# Side-chain recognition in a minibinder for a BON domain-containing protein

The surface covered by the binder comprised an exposed strand edge, the helix beside it and nearby loops of a BON domain-containing protein from Burkholderiales. All structures and binding outcomes here were computed, and none was tested at the bench.

Target sequence: MTNPLLTPCHLATTGMPAAHRKPRRLALATASLLAGLWASTAAAAAPALLVNPFHDPFEPATQGLAGCPVPSPPTYTQAQMQEVEHHRVEQGNSCYIAGKCRLSNSFFYDRGIADALLPRLRADPQLRDTSLWLLVQGRFVQLFGCVARREQVVHLEAVAHATPDVEAILSNVLVGTHGKPPYPTAAAVTARP

Starting binder, 93 residues: MIRINLEMKREEDGSFRIKLEDFFEDGRIISMRSRDGISRVLWFFKNYLLQNGGDDFSEDEIRELIERIKEELEEMMEELKDPNSVSEVSITA

In silico complex, binder last:
Amino acid sequence: MTNPLLTPCHLATTGMPAAHRKPRRLALATASLLAGLWASTAAAAAPALLVNPFHDPFEPATQGLAGCPVPSPPTYTQAQMQEVEHHRVEQGNSCYIAGKCRLSNSFFYDRGIADALLPRLRADPQLRDTSLWLLVQGRFVQLFGCVARREQVVHLEAVAHATPDVEAILSNVLVGTHGKPPYPTAAAVTARP
Amino acid sequence: MIRINLEMKREEDGSFRIKLEDFFEDGRIISMRSRDGISRVLWFFKNYLLQNGGDDFSEDEIRELIERIKEELEEMMEELKDPNSVSEVSITA
Repeated sequence: MTNPLLTPCHLATTGMPAAHRKPRRLALATASLLAGLWASTAAAAAPALLVNPFHDPFEPATQGLAGCPVPSPPTYTQAQMQEVEHHRVEQGNSCYIAGKCRLSNSFFYDRGIADALLPRLRADPQLRDTSLWLLVQGRFVQLFGCVARREQVVHLEAVAHATPDVEAILSNVLVGTHGKPPYPTAAAVTARP
Repeated sequence: MIRINLEMKREEDGSFRIKLEDFFEDGRIISMRSRDGISRVLWFFKNYLLQNGGDDFSEDEIRELIERIKEELEEMMEELKDPNSVSEVSITA
């Protein structure tokens, strides 16, 4: 996470209108999946990105479409990690305090959600021609990757929705394997020093 | 051009399901399905766009889009009184 969010948020890009932020930011204060916090420093001094420091489940589910751009795991600067850590405690506890969760923090569900959902996605014949990666944070399921047809999104969301303890599902996909994906890719993140 | 399709269904137990789909024209799909909690849906989309929409949207454009989505979802919640009723609206940005 590049942002102090209770859910992963560093994972996609944007569409329109012509009034866009220019790609030639010298300096961006916010690193995206991650940007510009260190514009005034020499290139060798750029802060290191921490890769998935909270150990949220991030795993491939299906691999049926060759050439699908590989999503980046969540990354943070040290400062971003410290902010997100605070928010994960507060937001994670809110579900329990509201009486909506059995466990005291919603992030405690995430491994169990991933363990239940991954086999369902992997065994589903309607998803054999997809290439999907799963990220689970605070009972939010995020799916990244590629589908062969738009209708597969409705289906994969139904599968995730039926999985115990899932609160919400966010799908971030390309149809096909070409074009700019709606999520940060591992290649783009590593090219950013 | 972005077309956002919002769909809301009132469940038999009185809760709502919210779906957002077709955020971009170029074969990119961003879709969300939530059991309830309009504010978590809005917060998630806002942060998603701030992290991933920076090349295509300014921060002000994102704020305006999220406010439009909020208004539409609130209106849909007030319209959907009967169990299993569904409402759908399309927003172009």

The binder's third strand paired with the target's edge, while its first helix lay against target residues F140 and L170. Each candidate was built on the running best and compared with it. Swaps always refer to the binder.

1. The first candidate was D22V/F44H. D22 had no steady target contact, while F44, in the first helix, rested on target F140, Q142 and L170. In the prediction, this variant's binding underperformed the running best. V22 made no contact, H44 kept only F140, and the shifted binder lost a backbone hydrogen bond to target V175. A polar ring may have suited this greasy patch poorly, although neither swap was tried alone.

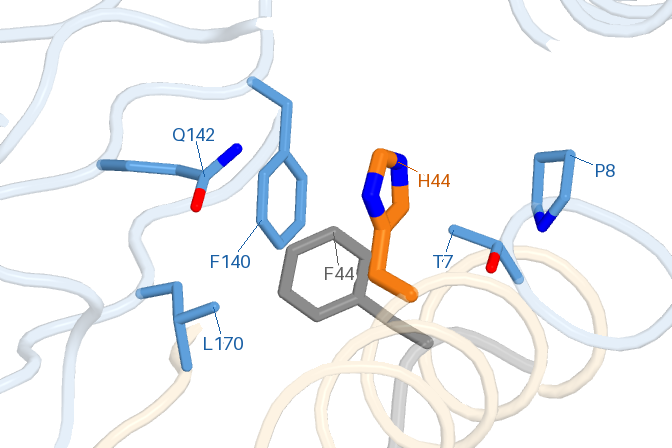
F44H near target F140, Q142 and L170, with the old side chain gray, the new one orange and target residues blue. These views use one predicted model apiece and draw its polar contacts as dashes; the text follows the consensus of the predictions, so the two can differ.

2. In F24N/R28Y/N52L, F24 had no steady contact, R28 lay along target K180, P181 and P182, and N52 grazed target C9 and P184. The predicted binding verdict was unfavorable. Y28 and L52 reached the target's N-terminal region around A19, but binder I29 lost its packing against target V173. The new peripheral contacts perhaps failed to repay a disturbed strand pairing.

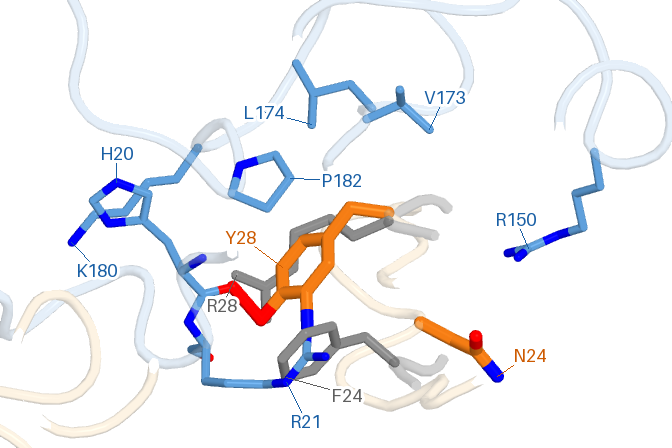
R28Y and F24N near target H20, R150, K180 and P182.

3. R17A shortened a second-strand arginine that lay against target H161 and hydrogen-bonded to it. With this swap, the target was expected to find the binder a looser partner. Alanine made no steady contact and the binder shifted, suggesting that the link to the target helix had been useful in this design.

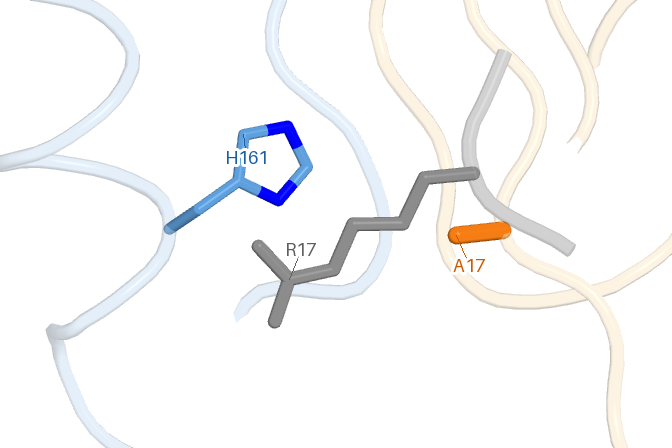
R17A beside target H161.

4. Q51H replaced a helix residue that touched target N3 and hydrogen-bonded to target H10. The variant's modelled binding paralleled the running best. Histidine merely brushed target M16, so the original contacts appeared dispensable. The starting design stayed in place.

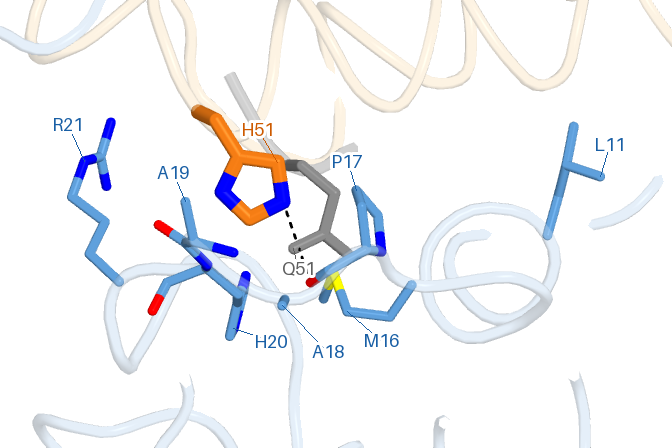
Q51H near target M16, P17 and A18.

5. K19R/R28Q changed K19, which had no steady contact, and R28, whose positive charge sat close to that of target K180. The computed verdict was favorable, and this candidate became the running best. Q28 hydrogen-bonded to the K180 backbone, R19 grazed target R150 and V154, and binder E21 gained a salt bridge to R150. Relief of charge repulsion was plausible but probably not the whole explanation, since the earlier candidate carrying Y28 had also removed that charge.

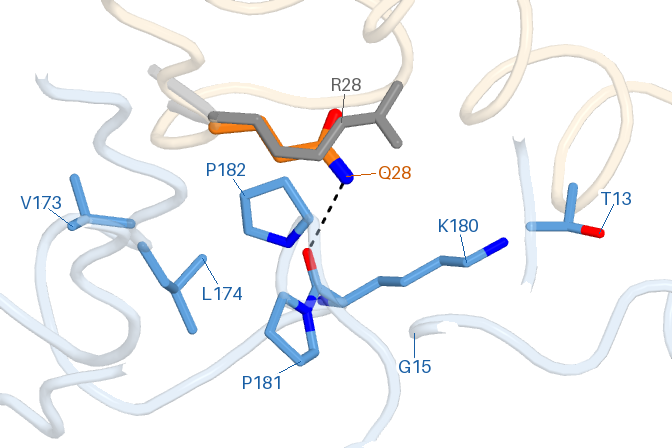
R28Q beside target K180, P181 and P182.

6. F44I exchanged the phenylalanine, which now sat against target L170 and N172. The model made this binder a tighter partner, and the swap was carried forward. Isoleucine kept the L170 contact, and no new contact accounted for the gain. A compact hydrophobic side chain may have fitted better than a ring, whether phenylalanine or histidine.

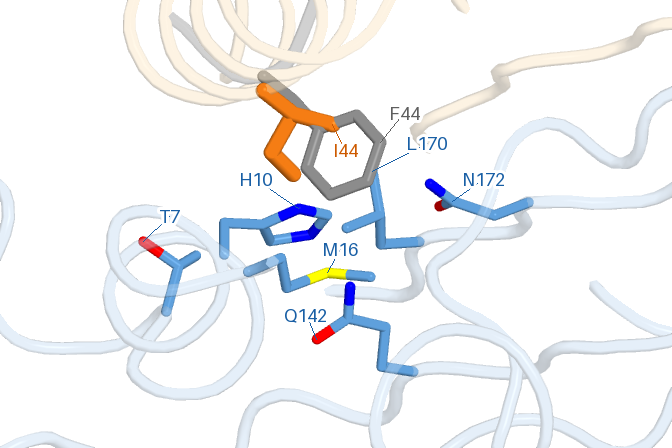
F44I near target Q142, L170 and N172.

7. In R17L/I29L, R17 had been touching target V154, while I29, in the pairing strand, nestled against target R150, V173 and V175. Predicted binding fell far below the running best. L17 met target H161, and L29 kept the old contacts and added V153, so the contacts explained little. Leucine favors strands less than β-branched isoleucine does, which may have mattered, but the arginine was lost at the same time.

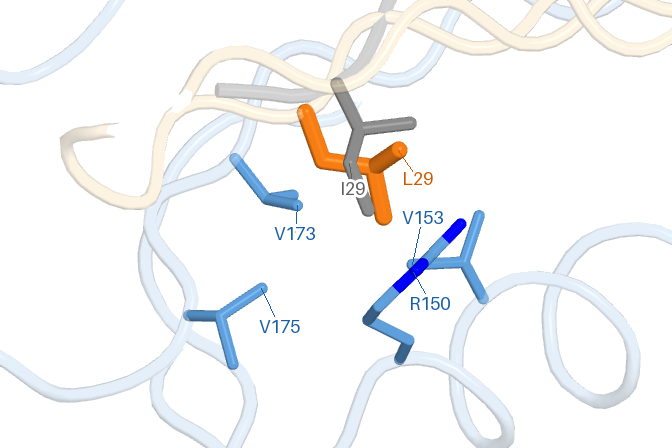
I29L among target R150, V153, V173 and V175.

8. M32I/D36L/Y48M altered M32, which touched target L170, the loop residue D36, which had no steady contact, and Y48, which lay on target P182. The predicted verdict was favorable, and all three swaps were kept. I32 and M48 both met L170, L36 reached target F140, and binder N52 took up the contact with P182. Together they probably covered the hydrophobic patch more fully.

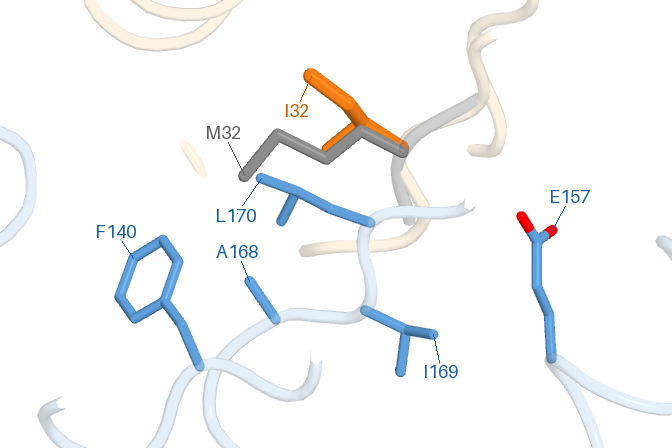
M32I near target F140, A168 and L170.

9. R17T/F23N/S31A replaced R17, on target V154, F23, on target P182, and S31, which hydrogen-bonded to target E157. The target was expected to find this binder a tighter partner, and it became the running best. T17 only skimmed target H161, N23 hydrogen-bonded to target R150, and A31 kept the backbone bond to target S171. Binder R19 and R33 both gained salt bridges to E157, possibly because the serine had made way. Arginine at position 17 was evidently not essential in this setting.

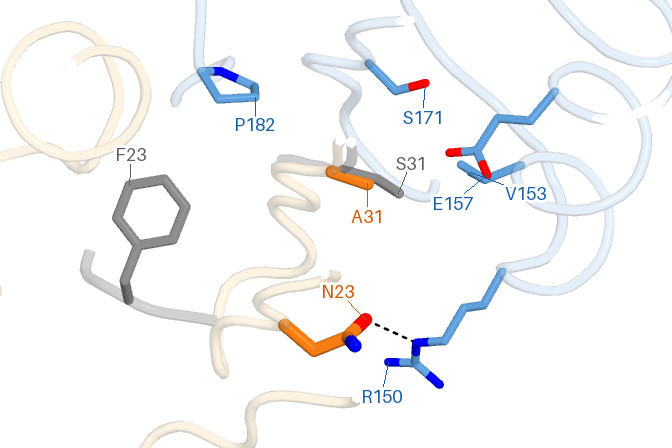
S31A and F23N near target R150, E157, S171 and P182.

10. N47Q/G54P changed a helix residue and a loop residue, neither in steady contact with the target. The variant's computed binding matched the running best, and it was not adopted. Q47 brushed target L5 and L6 while P54 touched nothing, leaving the interface much as before.

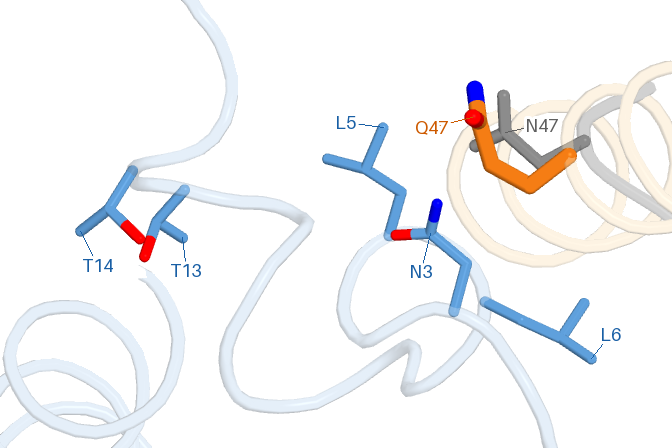
N47Q near target N3, L5 and L6.

11. In R33K/V89A, V89 had no steady contact, whereas R33 lay against target E157, H161 and I169 and formed a salt bridge with E157. The modelled verdict was neutral, and the running best stood. Lysine lost the salt bridge and the I169 packing but kept the backbone bond to I169. Binder R19 may have sufficed to partner the glutamate.

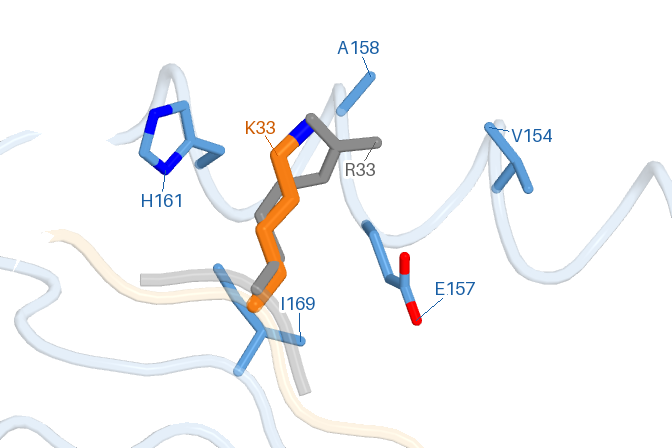
R33K beside target E157, H161 and I169.

12. R3S/G37S/N47Q altered three residues that lacked steady target contacts. The binder was predicted to be an essentially unchanged partner, and the swaps were set aside. None of the new residues engaged the target. The binder shifted and R33 lost its salt bridge, again suggesting that this pairing was expendable.

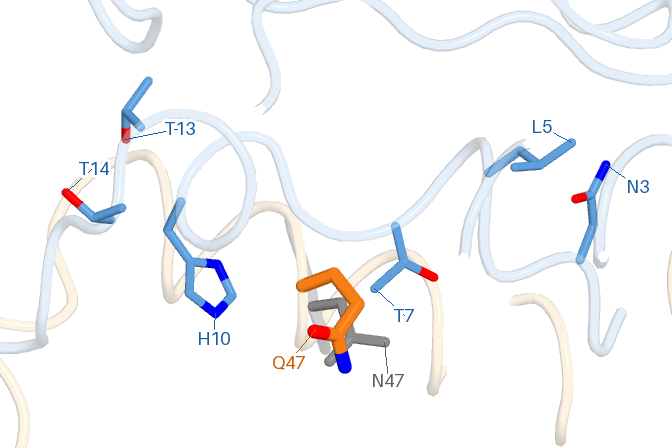
N47Q near target L5, T7 and H10.

13. R3S/N47Q/I62V likewise changed residues without steady contacts, including I62 in the second helix. Its predicted binding underperformed the running best. Q47 grazed target L11, and the contacts offered no clear cause. Because the other two swaps had been tolerated in the preceding candidate, suspicion fell on I62V, which may have loosened the binder's own packing.

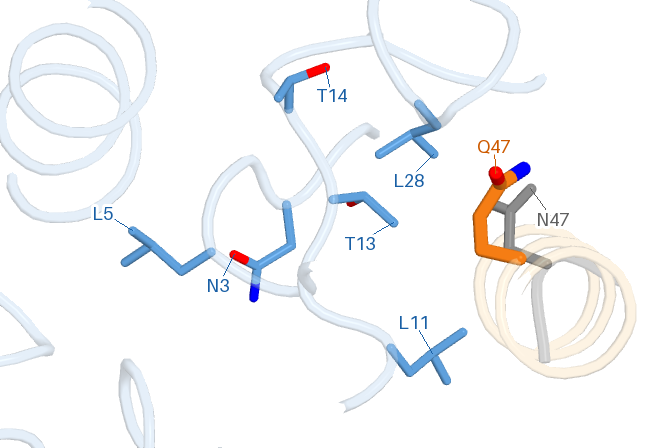
N47Q near target L5, L11 and T13.

14. N47Q/M76L paired the glutamine with another second-helix swap, and neither old residue held a target contact. The computed verdict was unfavorable. The new residues also stayed clear of the target, but binder R19 lost its packing against target E157. With N47Q tolerated in several other candidates, an indirect effect of M76L seemed the likelier cause.

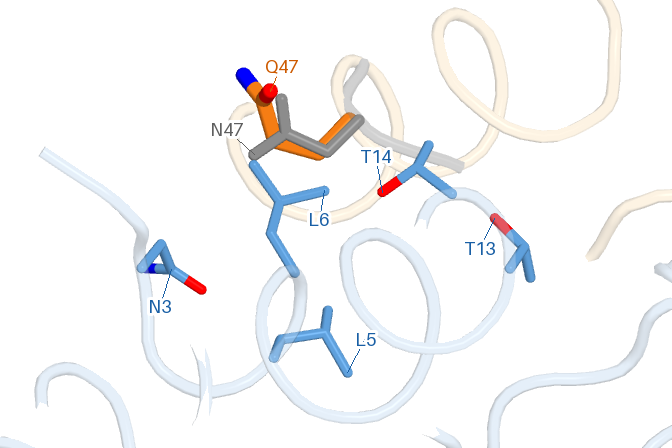
N47Q near target L5, L6 and T14.

15. R33K/N47Q replaced the arginine on target E157, H161 and I169, along with the noncontacting asparagine. The model left the binder an unchanged partner, and the running best was retained. K33 again gave up the salt bridge while keeping its backbone bond, and Q47 made no steady contact. Either basic residue seemed adequate at position 33.

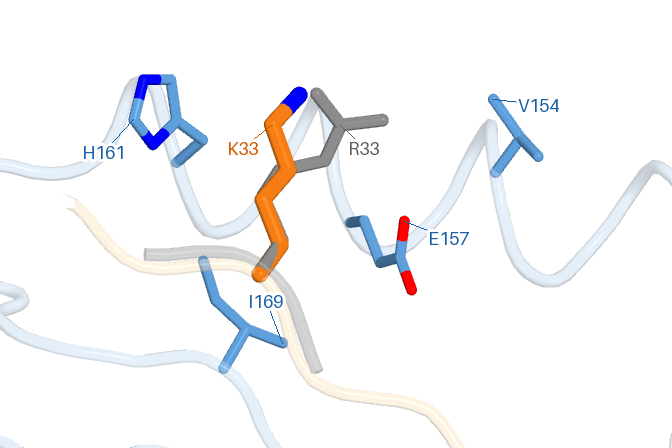
R33K near target V154, E157, H161 and I169.

The best design overall was candidate 9, which carried R17T/K19R/F23N/R28Q/S31A/M32I/D36L/F44I/Y48M. Its predicted binding was far better than that of the starting design, and its interface was modelled with confidence.

Final sequence: MIRINLEMKREEDGSFTIRLEDNFEDGQIIAIRSRLGISRVLWIFKNMLLQNGGDDFSEDEIRELIERIKEELEEMMEELKDPNSVSEVSITA

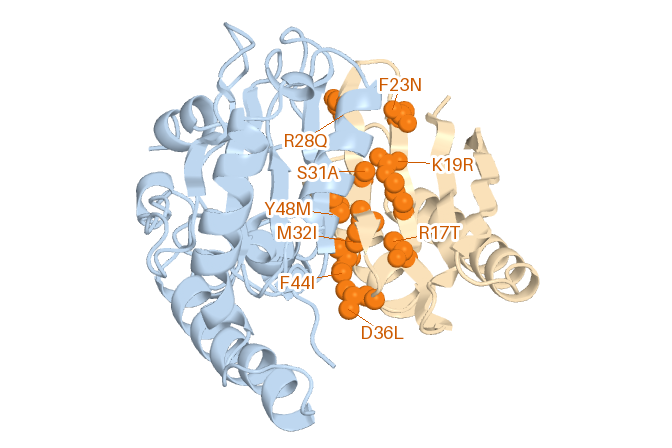
The whole final complex, with the target pale blue, the binder pale orange and side chains that differ from the start as orange spheres.

The predictions favored a binder built around strand pairing, with the backbones of G27, I29, A31 and R33 bonded to target V175, V173, S171 and I169, respectively. They also favored aliphatic side chains at binder positions 32, 36, 44 and 48 over target F140 and L170, with isoleucine retained at 29. Among these, only the gain from I44 was isolated.

Around that center, the preferred design placed arginine at 19 against target E157, a small residue at 31 and a basic one at 33. Neutral amides at 23, 28 and 52 hydrogen-bonded to target R150, the K180 backbone and the P182 backbone, respectively. Reaching for the target's N-terminal region brought no predicted benefit. The results argued against alanine at 17 in the starting design and, less directly, against a ring at 44, positive charge beside target K180, the combination R17L/I29L, and the second-helix swaps at 62 and 76.